# Design review: a nanobody against phosphinothricin acetyltransferase

The starting design is a nanobody (VHH) of 124 residues, set against one helix and the neighbouring strands of bacterial phosphinothricin acetyltransferase. All structures and outcomes here are model predictions, and none is an experimental measurement.

Target sequence: MIREMLPTDGPRVLDIYNMGLESRNATFETTVPLWSDWDKNHLKHSRFVWDADGVVIGWVALSPVSARVMYQGVVEVSIYLDTSCVQKGIGSLLMNHVIQSSENHGIWTLYSSVFPENEGTLKLHDKFNFRCIGYREKIAKLDGVWRDTLLLERRSSVVGKD

Starting design: QVQLQESGGGLVQAGGSLKLSCTASGLVPILQSLGWFRQIARKKREFVASISRIFGTTNYLDSVKGRFIISRDDAKNTLYLQMNSLKPEDTAVYYCAASTGLRAITAAEEVDYWGQGTQVTVSS

Backbone model:
């Protein structure tokens, strides 16, 4: 079931994040941050976990894309799932929930930077009507290999429509 | 910012073949879904075929399956429609279409950019 993320989830959130790092298909980051750094760099609202009978198996959180106040409604979304999870649809439920929470908090744009090779996350973003706003050819190295990224956005139809 | 130019239309006898081309220019990398629509006078533009760049999936209008083949050449920024076994009912203006959405286009409402169209006339 989806619930609010608690500070006590920190170790499990970082364990699941590390699974994404180890995949070499989710992020350019290669080291797991301290919880205090992770906490500081993500919004205090719109943080959720999927709790399967006391075991967290996925999470979603938002981070700012700019310190400039005119961009306060533009955030990056991150979703990570335990790679051993066989249950389908958890990513979709997390995305749906964070979209609703983000709009309740005045967010008008969700942004995501994804590897084109990550078919699972591409299908998830497609399901929620993210659109390509850019393609960055060989933008950075991961383990010595130049990687492309696809830049995706979702504009809320309810926040900031006027 | 994005321009789509069609070519290859013309007059052909029933049973014949034509190959349409569509060359894209401008912000081509944001175009993640490409396709072809057609319009018979006084009707809405009808979906014909599409391809998703990132997923590789193709969609076809049922009446053209097995006769039409969509393909692309990324080095030339060109989309193709090979039309075989043409029938008089295939007569229409054919439009190149592109979208920034990830899934292959199936409806006109999903199209972000249109070409100007090329006439295909199939004589009986």
């Amino acid at each position: 079931m989806i619930r609010e993320m608690l500070p006590t989830d920190g170790p499990r959130v970082l364990d699941i994040y590390n699974m994404g790092l180890e995949s070499r298909n989710a992020t350019f980051e290669t080291t797991v941050p301290l919880w205090s750094d992770w906490d500081k760099n993500h919004l205090k609202h719109s943080r959720f976990v999927w709790d399967a009978d006391g075991v967290v198996i996925g999470w979603v959180a938002l981070s700012p894309v700019s310190a400039r106040v005119m961009y306060q409604g533009v955030v990056e979304v991150s979703i990570y799932l335990d790679t051993s999870c066989v249950q389908k649809g958890i990513g979709s439920l997390l995305m749906n929930h964070v979209i609703q929470s983000s709009e309740n908090h005045g967010i008008w744009t969700l942004y995501s930077s994804v590897f084109p090779e990550n078919e699972g996350t591409l299908k998830l973003h497609d399901k929620f009507n993210f659109r390509c706003i850019g393609y960055r050819e060989k933008i950075a190295k991961l383990d010595g290999v130049w990687r492309d990224t696809l830049l995706l956005e979702r504009r809320s139809s309810v926040v900031g429509k006027d | 910012q994005v321009q789509l130019q069609e070519s290859g239309g013309g007059l052909v006898q029933a049973g014949g073949s034509l190959k349409l081309s569509c060359t894209a220019s401008g912000l081509v990398p944001i175009l993640q879904s490409l396709g072809w629509f057609r319009q018979i006078a006084r009707k809405k533009r009808e979906f014909v075929a599409s391809i998703s760049r990132i997923f590789g999936t193709t969609n076809y209008l049922d009446s053209v399956k097995g006769r039409f083949i969509i393909s692309r050449d990324d080095a030339k920024n060109t989309l193709y429609l090979q039309m075989n076994s043409l029938k008089p009912e295939d007569t229409a203006v054919y439009y190149c279409a592109a979208s920034t959405g990830l899934r292959a286009i199936t409806a006109a409402e999903e199209v972000d950019y249109w070409g100007q169209g090329t006439q295909v006339t199939v004589s009986s």

Numbering runs sequentially along each chain, with no antibody scheme. Residues named from 116 upward are the target's, and lower numbers are the binder's.

In CDR1, Ile30 and Gln32 rest on the target strand at Ile133 and Cys132. In CDR2, Ile54 meets Pro116, and Phe55 lies across helix residues Leu122, Lys123 and Asp126. CDR3 spans both elements: Ser99, Thr100 and Asp112 engage Arg131 on the strand, Thr100 pairs backbones with Cys132, Leu102 sits between Asp126 and Leu152, and Arg103 forms a salt bridge with Asp126.

## Step 1: Positions 54, 102 and 103

The binder takes valine in place of Ile54, tyrosine in place of Leu102 and lysine in place of Arg103. The original residues touch the target's Pro116, Asp126 and Leu152, with Arg103 also hydrogen-bonding to Asp126.

The verdict on this variant is that it is predicted to bind far worse, and it is dropped. No reliable pose emerges. Tyrosine may crowd the site and lysine lacks arginine's broad hydrogen-bonding group, but their effects cannot be separated.

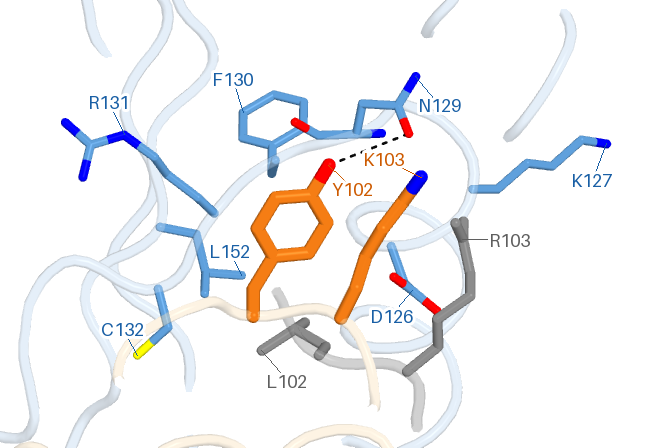
Tyrosine in place of Leu102 and lysine in place of Arg103 near Asp126, Arg131 and Leu152, with old side chains gray, new ones orange and target residues blue. Here and below, any dashes link polar atoms that lie close in one sampled model; the description keeps to bonds found in a majority of the models.

## Step 2: Positions 29 and 107

The mutations are arginine in place of Pro29, which only grazes the target's Cys132 and Tyr135, and threonine in place of Ala107, which has no steady contact.

With these introduced, the modelled complex is tighter, and both carry forward. Arg29 packs against and hydrogen-bonds to Tyr135 and forms a salt bridge with Glu137, while Arg103 gains a hydrogen bond to Asn129. Thr107 stays clear of the target, so arginine's reach is the likelier explanation, though it is not tested alone.

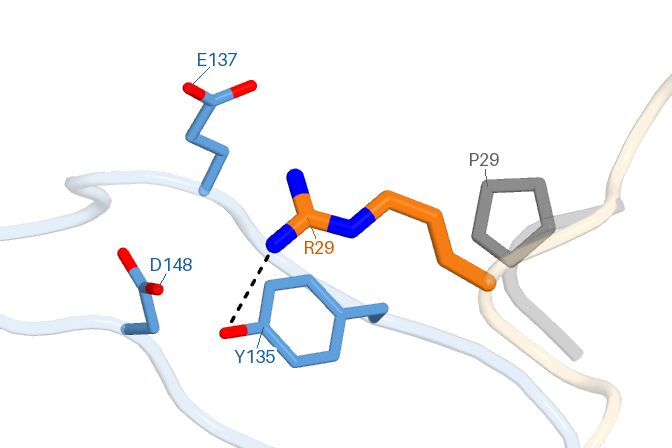
Arginine in place of Pro29, beside the target's Tyr135, Glu137 and Asp148.

## Step 3: Positions 101, 105 and 108

CDR3 receives leucine in place of Gly101, proline in place of Ile105 and valine in place of Ala108. None of the old residues holds a steady target contact.

The prediction suggests far better binding, and this becomes the best design so far. Leu101 packs on the target's Asn129 and Arg131, while Pro105 and Val108 make no lasting contact. Leucine plausibly covers surface that glycine leaves bare, and proline may stiffen the loop. The gain belongs to the group.

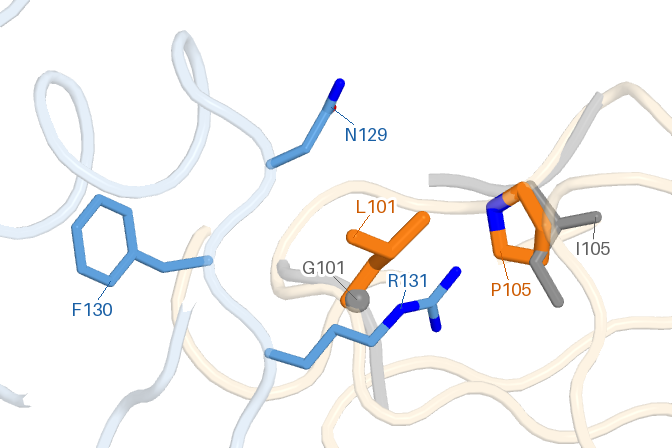
Leucine in place of Gly101 and proline in place of Ile105, with the target's Asn129, Phe130 and Arg131.

## Step 4: Position 102

This step puts tryptophan in place of Leu102, which now packs against the target's Leu122, Asp126 and Leu152.

Carrying tryptophan, the binder is expected to bind far worse than the best design so far, and leucine stays. The model cannot place the variant with confidence. The space between helix and strand is probably too small for an indole ring.

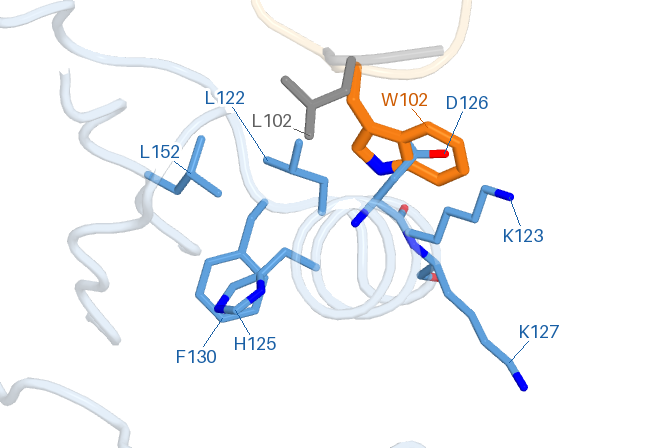
Tryptophan in place of Leu102, overlaid on the earlier design's pose near Leu122, Asp126 and Leu152.

## Step 5: Position 100

The mutation is tryptophan in place of Thr100, which hydrogen-bonds to the target's Arg131 and pairs backbones with Cys132.

This variant comes out with weaker predicted binding and is set aside. Trp100 keeps the backbone pairing and packs on Arg131 and Ile133, but loses the hydrogen bond to Arg131. Packing also lapses between Arg29 and Tyr135, Ile54 and Leu122, and Leu101 and Arg131, suggesting that the ring displaces its neighbours.

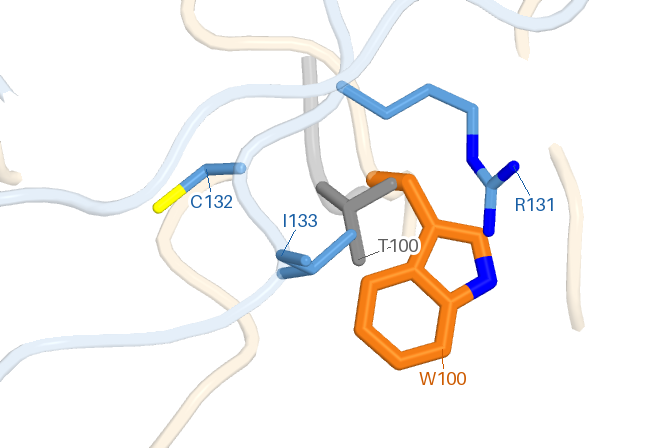
Tryptophan in place of Thr100, next to the target's Arg131, Cys132 and Ile133.

## Step 6: Positions 100 and 102

Here the binder has asparagine in place of Thr100, the partner of Arg131 and Cys132, and arginine in place of Leu102, which contacts Leu122, Asp126 and Leu152.

Once these are introduced, the computed complex is far weaker, and neither is kept. There is no dependable pose to inspect. Burying a long charged side chain against the target's leucines is a likely cost, although asparagine may contribute.

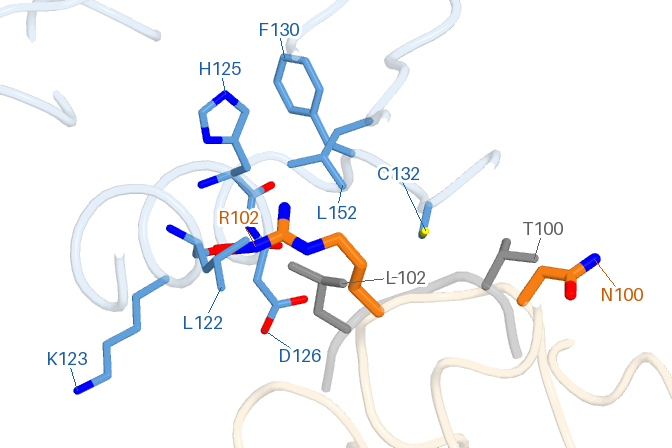
Arginine in place of Leu102 and asparagine in place of Thr100, near Leu122, Asp126, Cys132 and Leu152.

## Step 7: Positions 55 and 103

The step introduces arginine in place of Phe55 and glutamate in place of Arg103. Phe55 covers the target's Leu122, Lys123 and Asp126, and Arg103 bonds to Asp126 and Asn129.

Modelling points to far poorer binding, so the pair is discarded. The binder's position becomes uncertain. In the earlier pose, either change could bring like charges together: Glu103 with Asp126, and Arg55 with Lys123.

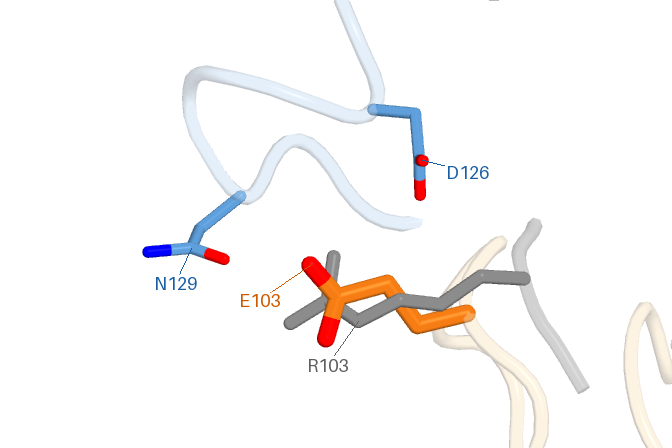
Glutamate in place of Arg103, with the target's Asp126 and Asn129.

## Step 8: Positions 99 and 103

The mutations are proline in place of Ser99, by now only brushing Arg131, and isoleucine in place of Arg103, the partner of Asp126 and Asn129.

With this pair, the binder is predicted to bind far worse than the best design so far, which stands. No convincing pose is found. Isoleucine cannot form the salt bridge, and proline may distort the backbone just before Thr100.

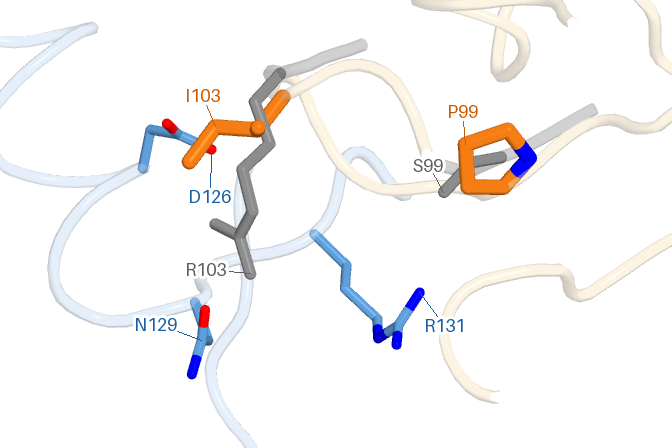
Isoleucine in place of Arg103 and proline in place of Ser99, laid onto the earlier design's pose beside Asp126, Asn129 and Arg131.

## Step 9: Positions 107 and 108

This variant has serine in place of Thr107 and alanine in place of Val108. Neither old residue steadily touches the target.

The verdict is about the same predicted binding, and the existing residues remain. The replacements also stay off the target. Thr107 and Val108 therefore seem to contribute little to the gains in steps 2 and 3.

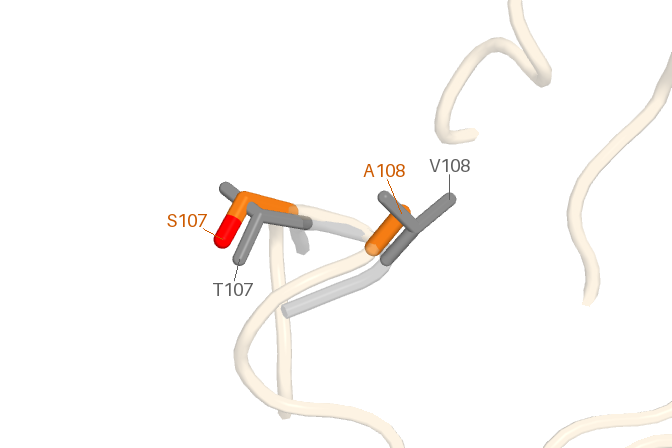
Serine in place of Thr107 and alanine in place of Val108, with no target residue near enough to draw.

## Step 10: Position 99

The single mutation is glutamate in place of Ser99, which has only a glancing contact with the target's Arg131.

When glutamate is introduced, the modelled complex is far weaker, and serine is retained. Glu99 makes no steady target contact, despite the opposite charge on Arg131. The contacts do not explain so large a loss, though a small residue may be needed to shape CDR3.

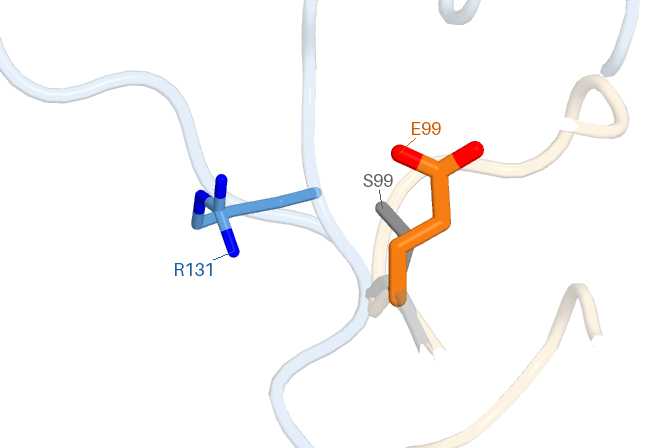
Glutamate in place of Ser99, shown with the target's Arg131.

## Step 11: Positions 32, 100 and 103

The binder takes methionine in place of Gln32, isoleucine in place of Thr100 and lysine in place of Arg103. Gln32 packs on Cys132, Thr100 bonds to Arg131 and Cys132, and Arg103 holds Asp126 and Asn129.

The calculation suggests far poorer binding, and the set is dropped. The pose is unresolved. Losing both the threonine hydroxyl and the arginine guanidinium could be responsible. As in step 1, lysine comes with other mutations, so its own cost is unknown.

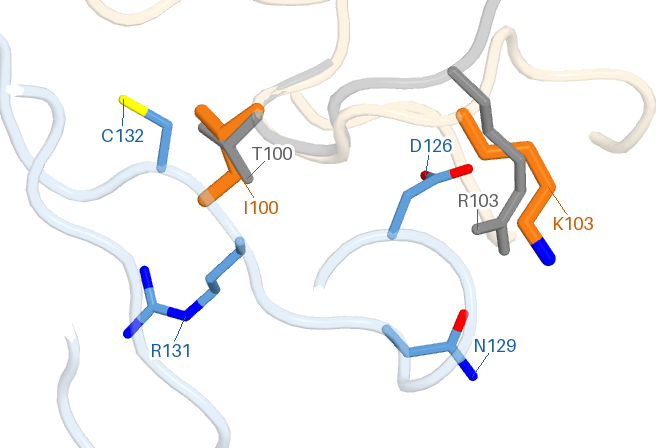
Lysine in place of Arg103 and isoleucine in place of Thr100, near Asp126, Asn129, Arg131 and Cys132.

## Step 12: Position 33

CDR1 receives glycine in place of Ser33, a residue with no steady target contact.

Carrying glycine, the binder is expected to bind better, and it becomes the best design so far. Gly33 makes no steady contact either, so the contacts offer no explanation. Extra room or backbone freedom may help the loops settle.

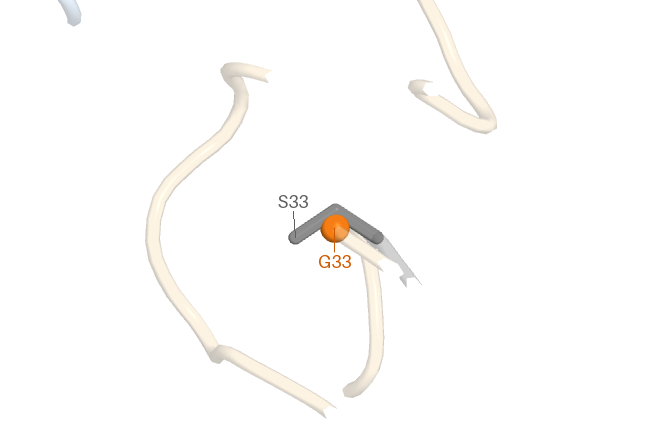
Glycine in place of Ser33, with no target residue close enough to show.

## Step 13: Positions 54, 100 and 102

The mutations are valine in place of Ile54, lysine in place of Thr100 and phenylalanine in place of Leu102. Ile54 rests on Pro116, Thr100 bonds to Arg131 and Cys132, and Leu102 contacts Leu122, Asp126 and Leu152.

This variant's predicted binding is worse, and it is not kept. Phe102 retains leucine's partners, reaches Cys132 and Leu150, and forms a backbone hydrogen bond to Asp126. Arg29 gains a hydrogen bond to Tyr135, and Ile30 packs on Gly134. However, Val54 only skims the target, and Lys100, still paired with Cys132, brings positive charge close to Arg131. These costs may outweigh the added contacts, leaving phenylalanine's own merit open.

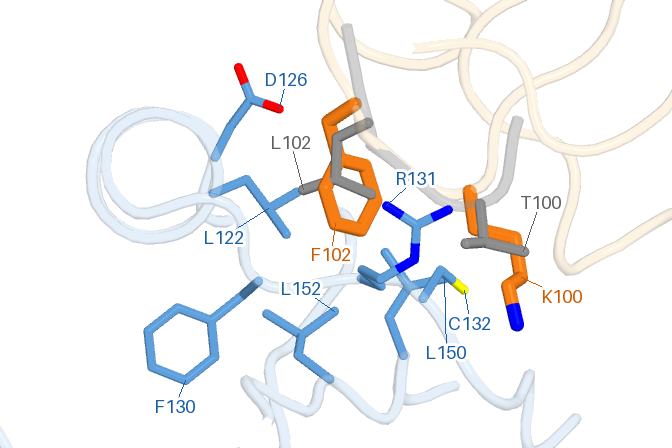
Phenylalanine in place of Leu102 and lysine in place of Thr100, among Leu122, Asp126, Arg131, Cys132, Leu150 and Leu152.

## Step 14: Position 100

This step places aspartate in place of Thr100, whose bonds go to the target's Arg131 and Cys132.

With aspartate introduced, the computed complex is weaker, and threonine stays. Asp100 keeps the backbone pairing, packs on Arg131 and forms a salt bridge with it. That bridge may not repay the cost of stripping water from a carboxylate, and threonine's compact, branched shape may better suit strand pairing.

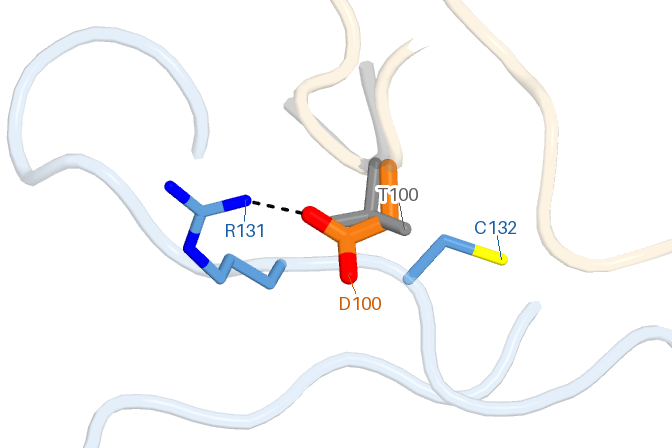
Aspartate in place of Thr100, beside the target's Arg131 and Cys132.

## Step 15: Positions 99, 101 and 103

The variant carries arginine in place of Ser99, glycine in place of Leu101 and glycine in place of Arg103. Ser99 grazes Arg131, Leu101 packs on Asn129 and Arg131, and Arg103 bonds to Asp126 and Asn129.

The prediction indicates far poorer binding, and the mutations are dropped. Arg99 finds no steady partner, Gly101 just brushes Phe130 and Arg131, and Gly103 keeps only a backbone hydrogen bond to Asp126. A hydrogen bond from Arg29 to Tyr135 and packing of Ile54 on Leu150 appear, but seemingly cannot offset the lost side chains.

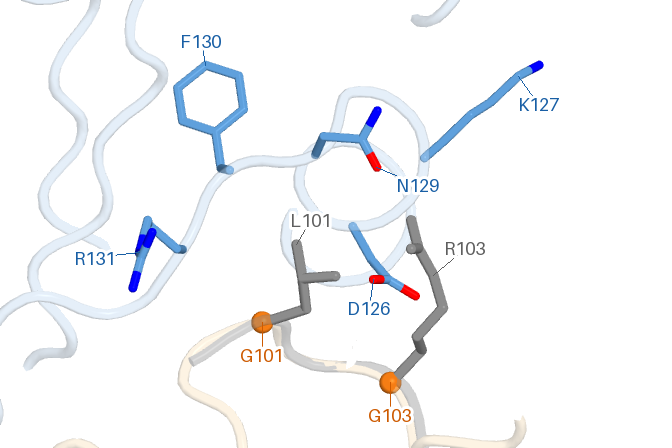
Glycine in place of both Arg103 and Leu101, near the target's Asp126, Asn129, Phe130 and Arg131.

## The resulting design

The best design overall comes from step 12 and differs from the start by Arg29, Gly33, Leu101, Pro105, Thr107 and Val108. Its predicted binding is far better than the starting design's, and its interface is modelled with confidence.

Final sequence: QVQLQESGGGLVQAGGSLKLSCTASGLVRILQGLGWFRQIARKKREFVASISRIFGTTNYLDSVKGRFIISRDDAKNTLYLQMNSLKPEDTAVYYCAASTLLRAPTTVEEVDYWGQGTQVTVSS

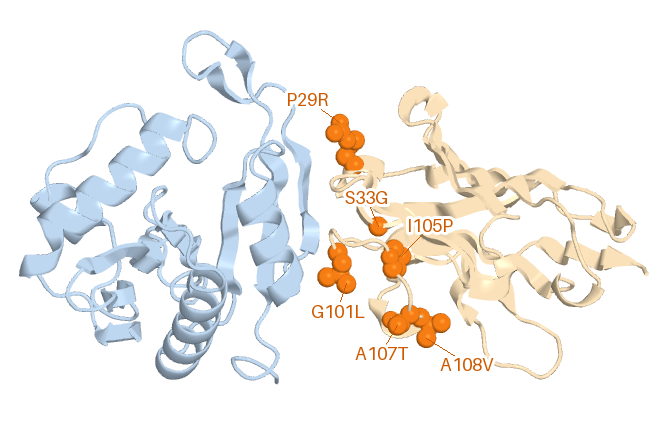
The whole final complex, with the target pale blue, the binder pale orange and side chains that differ from the start as orange spheres.

## What this target wants

The predictions favor a CDR3 that joins the target's helix to its strand. Position 100 suits threonine, which pairs with Cys132 and hydrogen-bonds to Arg131. Leucine at 101 covers Asn129 and Arg131, and leucine at 102 fits against Leu122, Asp126 and Leu152. Arginine at 103 holds Asp126 and Asn129; every variant lacking it is predicted to bind far worse, though each has other mutations too. Asp112 keeps a salt bridge with Arg131 but is never varied.

Around that core, the favored design has hydrophobic Ile54 on Pro116, aromatic Phe55 on the helix, and Ile30 and Gln32 along the strand. Arg29 packs on Tyr135, although its salt bridge with Glu137 does not persist. Small residues are favored at 33 and 99, while 107 and 108 tolerate modest changes.

The predictions argue against tryptophan at 100 or 102, and against acids at 99 or 100, however inviting Arg131 looks. With less certainty, they also disfavor positive charge at 100 or 102, and any replacement that gives up the side-chain bonds of Arg103.